# Mutating a minibinder against DnaJ

Target, molecular chaperone DnaJ from Adineta steineri (possibly a single domain): MPTYICPRCNGSGKSNDTTAGCRPCKGTGNISGDLILCFRCEGNGKSKETTADCKSCSGTGAIPSSASMCSSCGGKGKSSGTTADCNTCNGKGYK

Starting design, a 76-residue minibinder: MPLKFRRYVENIEWWYGRRAGRLMRRMVRAAFRGDLDEARRYYLEFRRAYREAGGDERIARNLFRLVVREAARRAA

This is the structural model for those sequences.
Amino acid sequence: MPTYICPRCNGSGKSNDTTAGCRPCKGTGNISGDLILCFRCEGNGKSKETTADCKSCSGTGAIPSSASMCSSCGGKGKSSGTTADCNTCNGKGYK
Amino acid sequence: MPLKFRRYVENIEWWYGRRAGRLMRRMVRAAFRGDLDEARRYYLEFRRAYREAGGDERIARNLFRLVVREAARRAA
């Protein structure tokens, strides 16, 4: 599988936010061609609202490039009009 | 354009707004047509829209660099 330069770190593999380095590329600076950055966290892997792992990428900073947006919640990961996780995508926002 | 860039555009539209997504799509399409001047013009608009929606400008810049690099590879 070909890789491409990780747009979070621009190939450096470094991150100021983690001791393990840039998460989407696992510190290598190159991301798998099957993945894109998780834009819920911008590849950080951590929720922008808390220090918990991002629900969309489960802390990895990346989601599958083949992922389809969850039409049930419109990509938000929440049931319409509530704070409850969308049952279709289990809070991820994509399937 | 490559599937991954379509997915980048879709995800940016969802998290950072339709304007940012539309501008990124135009940037990507221009780059793959070989019109790098047009791609850069759309990049500047995309970067502004992305930042105004709360995005990190460095990621927008890195995406532009990636798009240009990959467009150049396919033209070869």
């Amino acid at each position: 599988m070909p890789t491409y330069i990780c747009p979070r770190c621009n190939g450096s593999g470094k991150s100021n936010d983690t001791t393990a380095g840039c998460r989407p590329c696992k510190g290598t600076g190159n991301i798998s061609g099957d993945l894109i950055l998780c834009f819920r966290c911008e590849g950080n892997g951590k929720s922008k609202e808390t220090t918990a792992d991002c629900k969309s990428c489960s802390g990895t900073g990346a989601i599958p490039s083949s992922a389809s947006m969850c039409s049930s919640c419109g990509g938000k990961g929440k049931s319409s009009g509530t704070t409850a996780d969308c049952n279709t995508c289990n809070g991820k926002g994509y399937k | 354009m490559p599937l991954k860039f379509r997915r980048y555009v879709e995800n940016i539209e969802w998290w950072y707004g339709r304007r940012a997504g539309r501008l990124m799509r135009r940037m990507v399409r221009a780059a793959f047509r070989g019109d790098l001047d047009e791609a850069r013009r759309y990049y500047l608009e995309f970067r502004r829209a992305y930042r105004e929606a709360g995005g990190d400008e460095r990621i927008a810049r890195n995406l532009f660099r990636l798009v240009v690099r990959e467009a150049a590879r396919r033209a070869a």

The site combines target strand residues, including Y4, I5, I36 and L37, with loop residues such as P7, N10, F39, R40, E42 and M69. The binder meets it mainly through helices 1 and 4. All structures and binding outcomes here are computed, not measured.

Each mutant is built on the current lead and compared with it. Both chains have a position 4, so target residues are always labelled as such, and all others belong to the binder.

## 1. Positions 11 and 12

With N to Y at position 11 and I to Y at position 12, both in helix 1, the predicted outcome is no real change. Both original residues lie against target F39. Y11 reaches further, to target I63, M69, Y94 and the backbone of A67 to M69, while Y12 still meets only target F39. Y8 and Y16 lose their contact with that ring, which may cancel the gain. The starting design remains the lead.

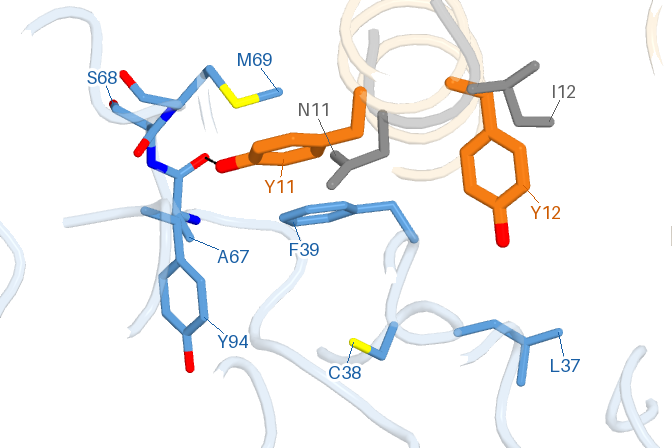
N to Y at 11 and I to Y at 12 near target F39, M69 and Y94, with old side chains gray, new ones orange and target residues blue. Each close-up shows one of several predicted models, with close polar atoms joined by dashes; the text goes by what most predictions agree on, which may be fewer bonds.

## 2. Positions 62 and 63

N to H at position 62 with L to W at position 63, in helix 4, is predicted to reduce affinity. H62 keeps the hydrogen bond to the target P7 backbone and adds one to target R8, while W63 trades target F39 for I36. In helix 1, R7 and Y8 lose hydrogen bonds to target S65 and Y4, so the bulkier pair may nudge that helix out of place.

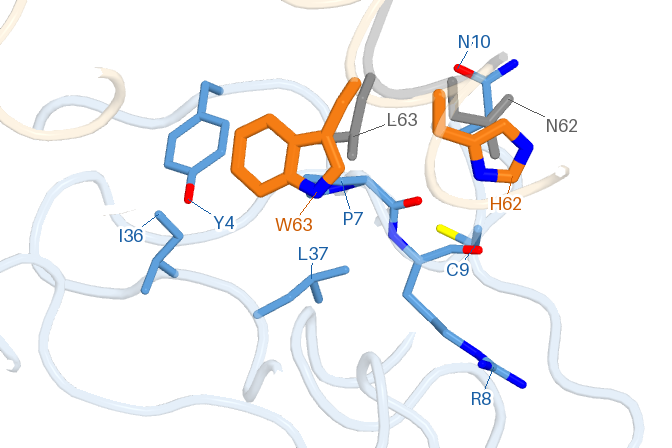
N to H at 62 and L to W at 63 beside target P7, R8 and I36.

## 3. Positions 4 and 65

From K to Y at position 4 (helix 1) and R to M at position 65 (helix 4), the binder gains predicted affinity. The tyrosine rests against target Y4, as the lysine did, and M65 settles against target N10, which the arginine only grazed. R7 and N11 also pick up target I36. Uncharged side chains plausibly bury more easily here, though neither mutation can take sole credit. This becomes the current lead.

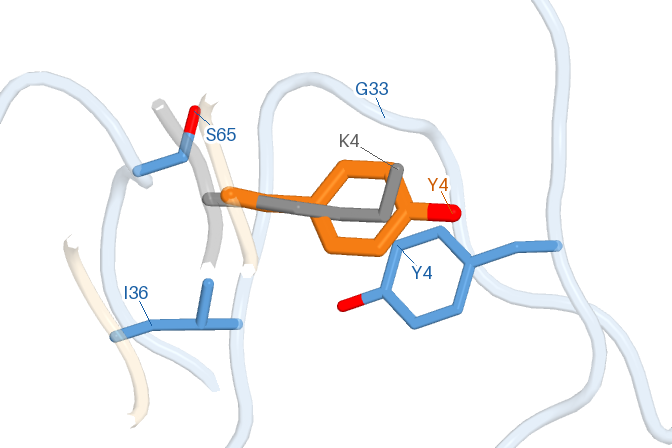
K to Y at 4 with target Y4, G33, I36 and S65.

## 4. Positions 4 and 69

Given Y to A at position 4 and R to D at position 69 (helix 4), the binder is expected to associate less readily. Alanine gives up target Y4 and only brushes target I36, and D69 nearly loses the arginine's contact with target I5. Y8 also leaves target Y4. Both replacements are probably too short to cover this strand.

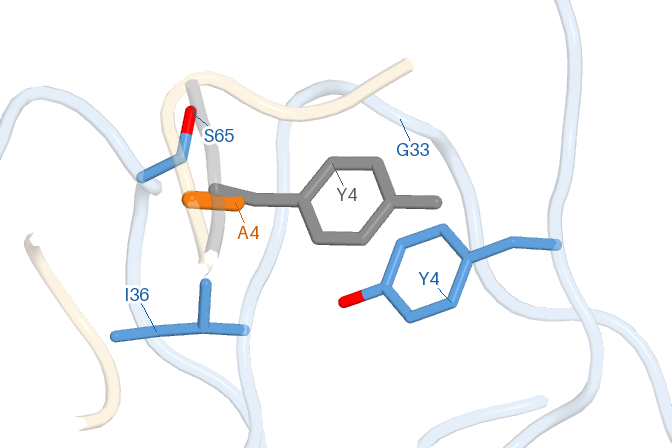
Y to A at 4 with target Y4 and I36.

## 5. Positions 4 and 66

After Y to I at position 4 and L to K at position 66 (helix 4), the binder shows a large predicted loss in affinity. I4 still contacts target Y4 and adds target I36, but K66 hardly reaches the target Y4 ring that leucine covered. Y8 loses its packing and backbone hydrogen bond at target L37. A charge beside this nonpolar patch is a likely cost, though the mutations are not separated.

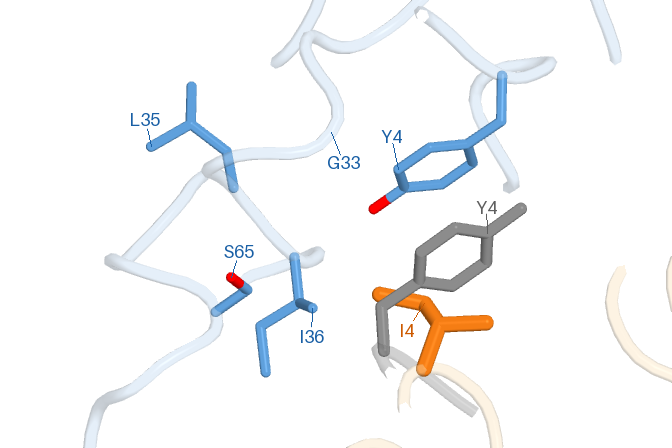
Y to I at 4 with target Y4, L35 and I36.

## 6. Positions 55 and 70

For G to K at position 55, in the loop before helix 4, and E to Q at position 70, within that helix, the predicted outcome is an improvement. K55 lies against target E42 and Q70 against target Y4, where the old residues made only glancing contact. Lysine should complement the glutamate, and a neutral amide may sit better against an aromatic ring.

Y4 now also reaches target G33 and I36 and hydrogen bonds to the target L35 backbone, although R7 and Y8 each give up a hydrogen bond. Both mutations carry forward.

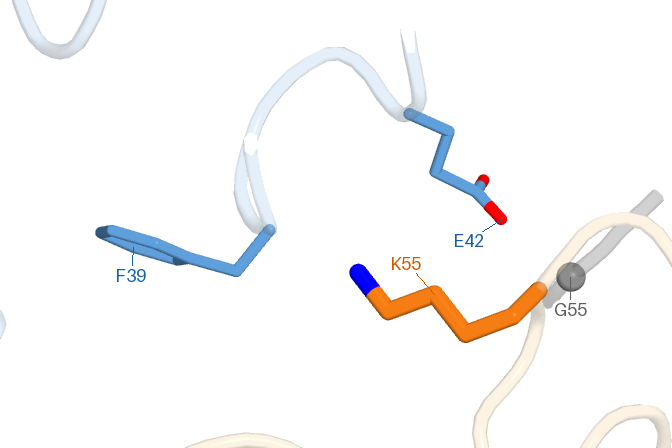
G to K at 55 near target F39 and E42.

## 7. Position 4

Y to D at position 4 is predicted to be strongly affinity-reducing. Aspartate keeps no lasting contact, forfeiting target Y4, G33, I36 and the L35 backbone bond, and Q70 leaves target Y4 too. This single mutation isolates the position: a short, charged side chain apparently cannot replace a ring that both covers nonpolar surface and offers a hydroxyl.

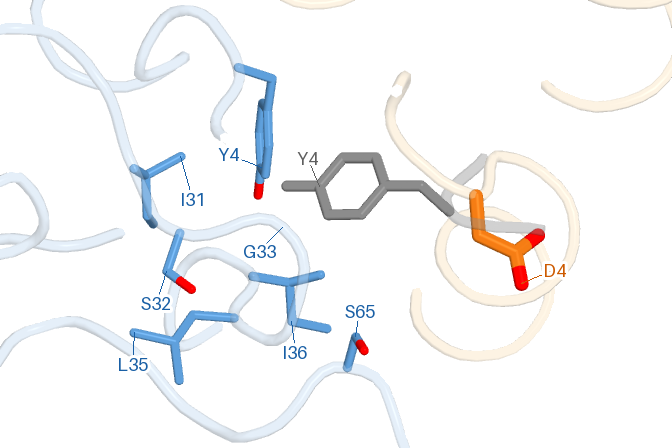
Y to D at 4 with target Y4, G33, L35 and I36.

## 8. Positions 11 and 15

As a result of N to Q at position 11 and W to R at position 15, both in helix 1, much predicted affinity is lost. Q11 keeps the asparagine's contacts with target I36 and the A67 backbone. The tryptophan spanned target F39, S68, M69 and Y94, whereas arginine retains only F39 and adds a bond to the target G75 backbone. Y16 also loses its bond to the target F39 backbone. The contacts point to position 15.

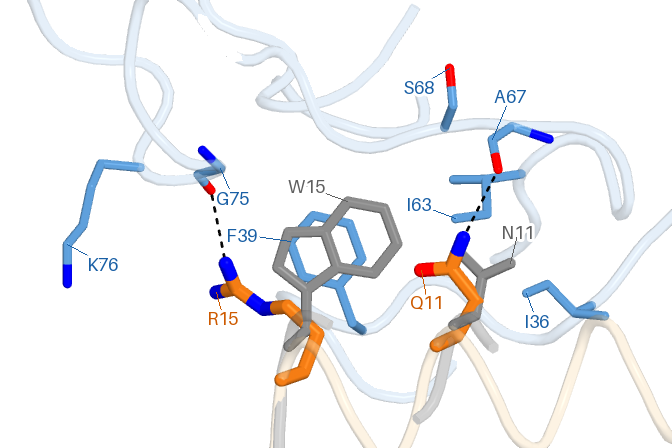
N to Q at 11 and W to R at 15 near target I36, F39, A67 and G75.

## 9. Positions 62 and 66

With N to D at position 62 and L to I at position 66, the modelled binder associates far less readily. D62 stays against target P7 and N10 but loses the hydrogen bond to the P7 backbone, as expected when a donor amide becomes a carboxylate. I66 shifts from target Y4 to I5 and P7, and M65 loses target N10. Similar size evidently does not guarantee the same interactions.

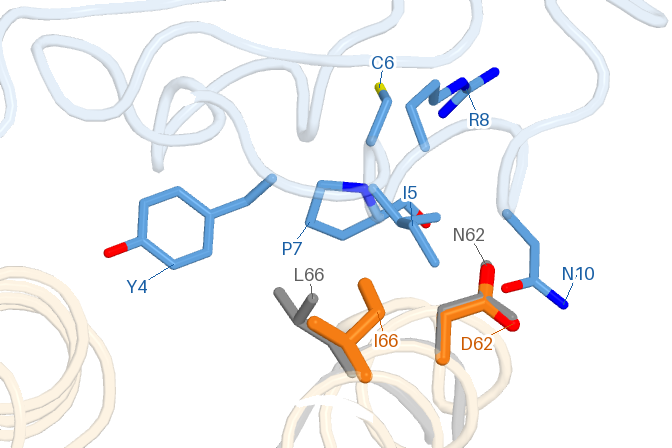
N to D at 62 and L to I at 66 with target Y4, I5, P7 and N10.

## 10. Position 15

After W to D at position 15, predicted affinity falls far below the current lead's. Aspartate forms a salt bridge with target R40 but abandons target F39, S68, M69 and Y94. Further along the helix, Y4 loses target G33, L35 and I36. An ion pair seems a poor exchange for the indole's broad nonpolar contact.

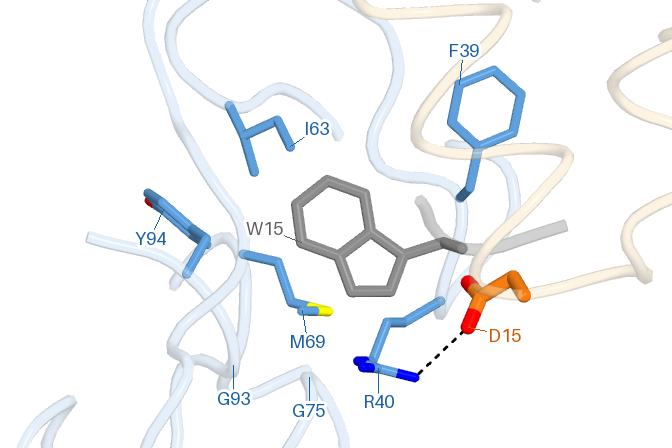
W to D at 15 with target F39, R40, M69 and Y94.

## 11. Positions 15 and 56

For W to E at position 15 and D to H at loop position 56, the predicted outcome is a large loss. The lead has tryptophan against target F39 and M69, and a backbone hydrogen bond from D56 to target E42. The mutant cannot be placed reliably, so its contacts are unknown. Mutant 10 suggests that an acid at 15 could be enough.

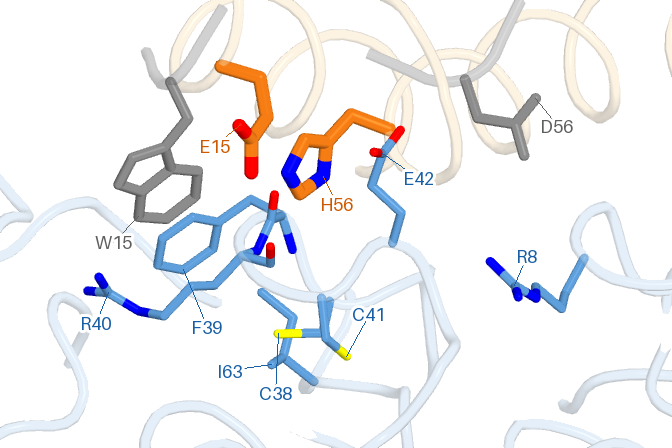
W to E at 15 and D to H at 56, laid onto the earlier design's pose near target F39, R40 and E42.

## 12. Positions 4 and 59

Y to W at position 4 with I to V at position 59 (helix 4) is predicted to reduce affinity sharply. W4 keeps target Y4 and G33 but loses I36 and the L35 backbone bond, so an aromatic ring alone may not suffice. The shorter V59 holds target L37 but drops E42. Target R8 gains a salt bridge with D56 but also comes close to the like-charged R58. Either mutation could be responsible.

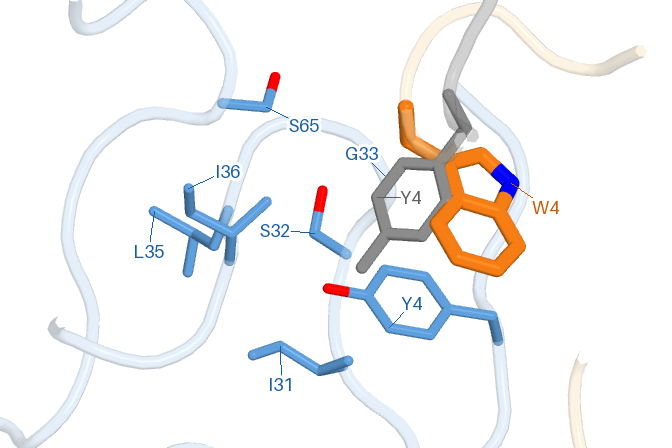
Y to W at 4 with target Y4, G33, L35 and I36.

## 13. Positions 55 and 56

With K to Y at position 55 and D to Y at position 56, a great deal of predicted affinity is lost. Both loop residues originally engage target E42. The modelled placement is too uncertain for new contacts to explain the result, though two bulky rings might disturb the loop while removing its complementary positive charge.

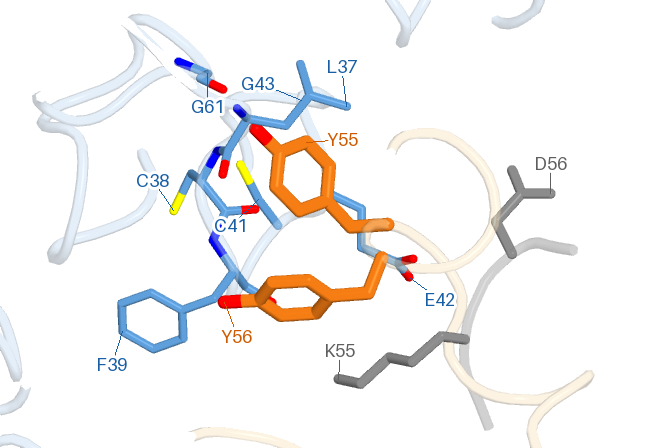
K to Y at 55 and D to Y at 56, laid onto the earlier design's pose near target F39 and E42.

## 14. Position 15

Given W to R at position 15 alone, the binder is expected to associate much less readily. Arginine again keeps target F39 and bonds to the G75 backbone, but loses target S68, M69 and Y94 and approaches the positive target R40. This mutation could account for mutant 8 by itself. Since both charges fare badly here, the missing indole is the likeliest common cause.

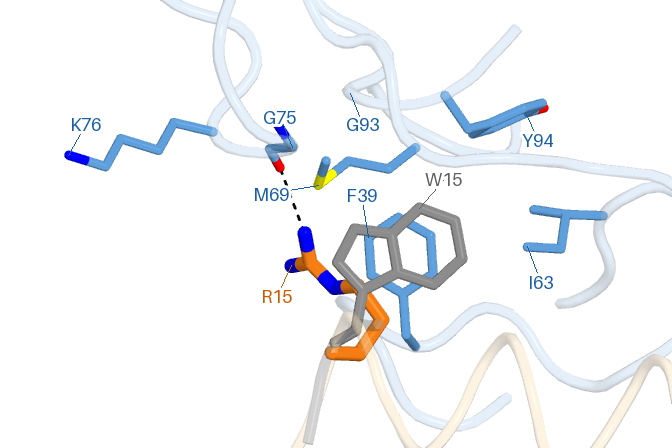
W to R at 15 with target F39, M69, G75 and Y94.

## 15. Position 59

After I to L at position 59, the binder shows a predicted loss in affinity. Leucine keeps target L37 and E42 and adds R8, so local contacts do not explain the drop. W15 loses target Y94 and Y16 its bond to the target F39 backbone, hinting that the altered branching shifts how helix 1 sits.

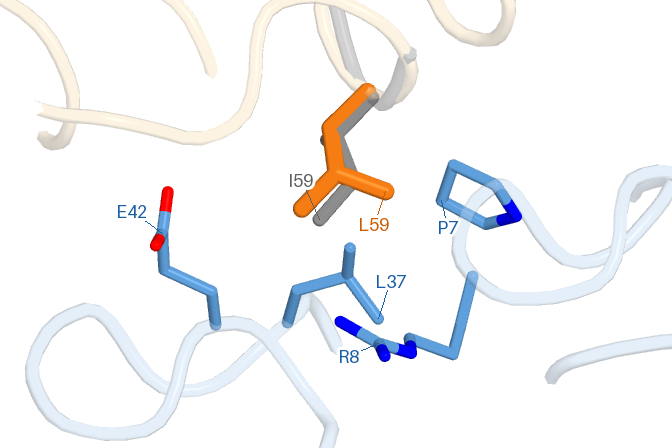
I to L at 59 with target R8, L37 and E42.

## 16. Positions 56 and 58

For D to A at position 56 and R to S at position 58 (helix 4), the predicted outcome is a large loss, with no dependable placement to inspect. In the lead, R58 only skims target N16, whereas D56 bonds to target E42. That bond uses the backbone, so the aspartate side chain may matter by shaping the loop into helix 4. This would also fit mutants 11 and 13, but position 56 is never changed alone.

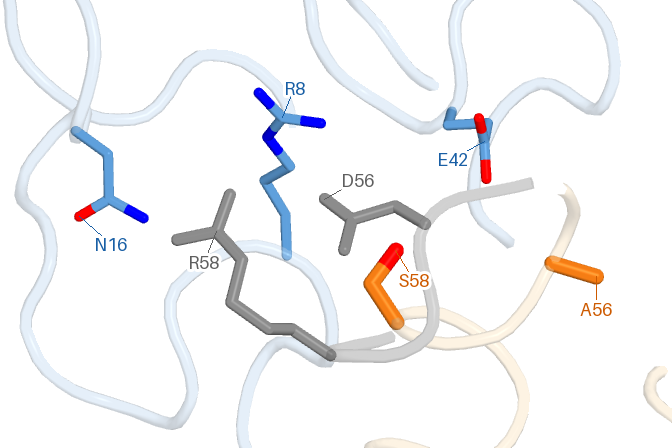
D to A at 56 and R to S at 58, laid onto the earlier design's pose near target R8, N16 and E42.

## 17. Position 14

W to S at position 14, in helix 1, is predicted to enhance affinity. Serine contacts target M69 just as tryptophan did. Y8 and N11 gain target F39 and Y4 gains target S65, while R7 loses target S65 and W15 loses target Y94. Removing bulk may let the helix settle closer around target F39. This is the new lead.

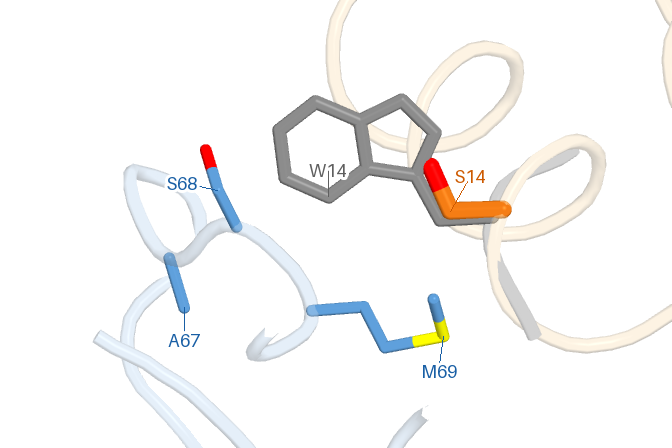
W to S at 14 with target A67, S68 and M69.

## 18. Positions 11 and 15

When N to Q at position 11 and W to R at position 15 are made alongside S14, predicted affinity drops steeply. Q11 preserves the contacts with target I36, F39 and A67. R15 keeps target F39 and M69 but loses the tryptophan's reach to R40, G75 and G93, and I59 leaves target E42. The indole seems just as necessary in this background.

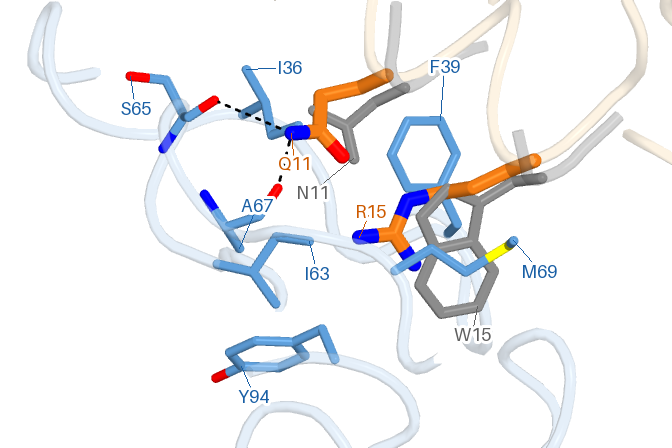
N to Q at 11 and W to R at 15 with target I36, F39, A67 and M69.

## What this target wants

The best design is mutant 17, with a confidently modelled interface and far better predicted binding than the start. It carries K to Y at 4, W to S at 14, G to K at 55, R to M at 65 and E to Q at 70.

Final sequence: MPLYFRRYVENIESWYGRRAGRLMRRMVRAAFRGDLDEARRYYLEFRRAYREAGKDERIARNLFMLVVRQAARRAA

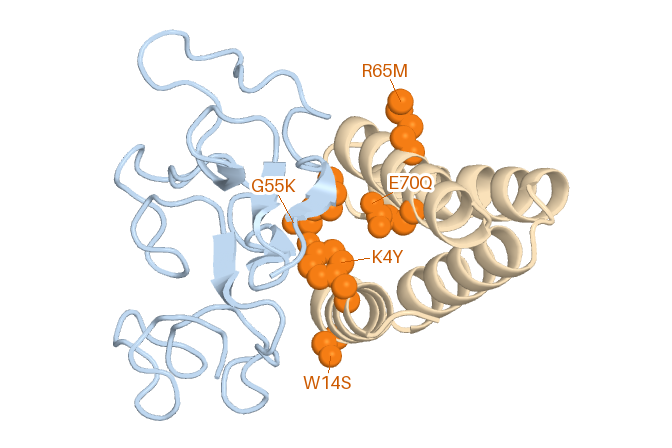
The final complex, with the target pale blue, the binder pale orange and side chains that differ from the start as orange spheres.

On helix 1, the predictions favor tyrosine at 4, covering target Y4 and I36 while bonding to the L35 backbone, and tryptophan at 15, spanning target F39 and M69. Y8, N11, I12 and Y16 complete the cluster around target F39, and position 14 does better with a small serine than with tryptophan.

On the loop and helix 4, they favor K55 and D56 beside target E42, isoleucine at 59 against target L37, and a hydrogen-bond donor, N62, at the target P7 backbone. Leucines at 63 and 66, uncharged M65 and Q70, and the long R69 cover target Y4, I5, P7 and N10. Apart from 59, these preferences rest on paired mutations and are less certain.

The predictions argue against charge at 15, aspartate at 4 and replacing D56, and even conservative swaps such as leucine at 59 can cost. Extra contacts or a new salt bridge do not help when the existing nonpolar packing and backbone hydrogen bonds are given up for them.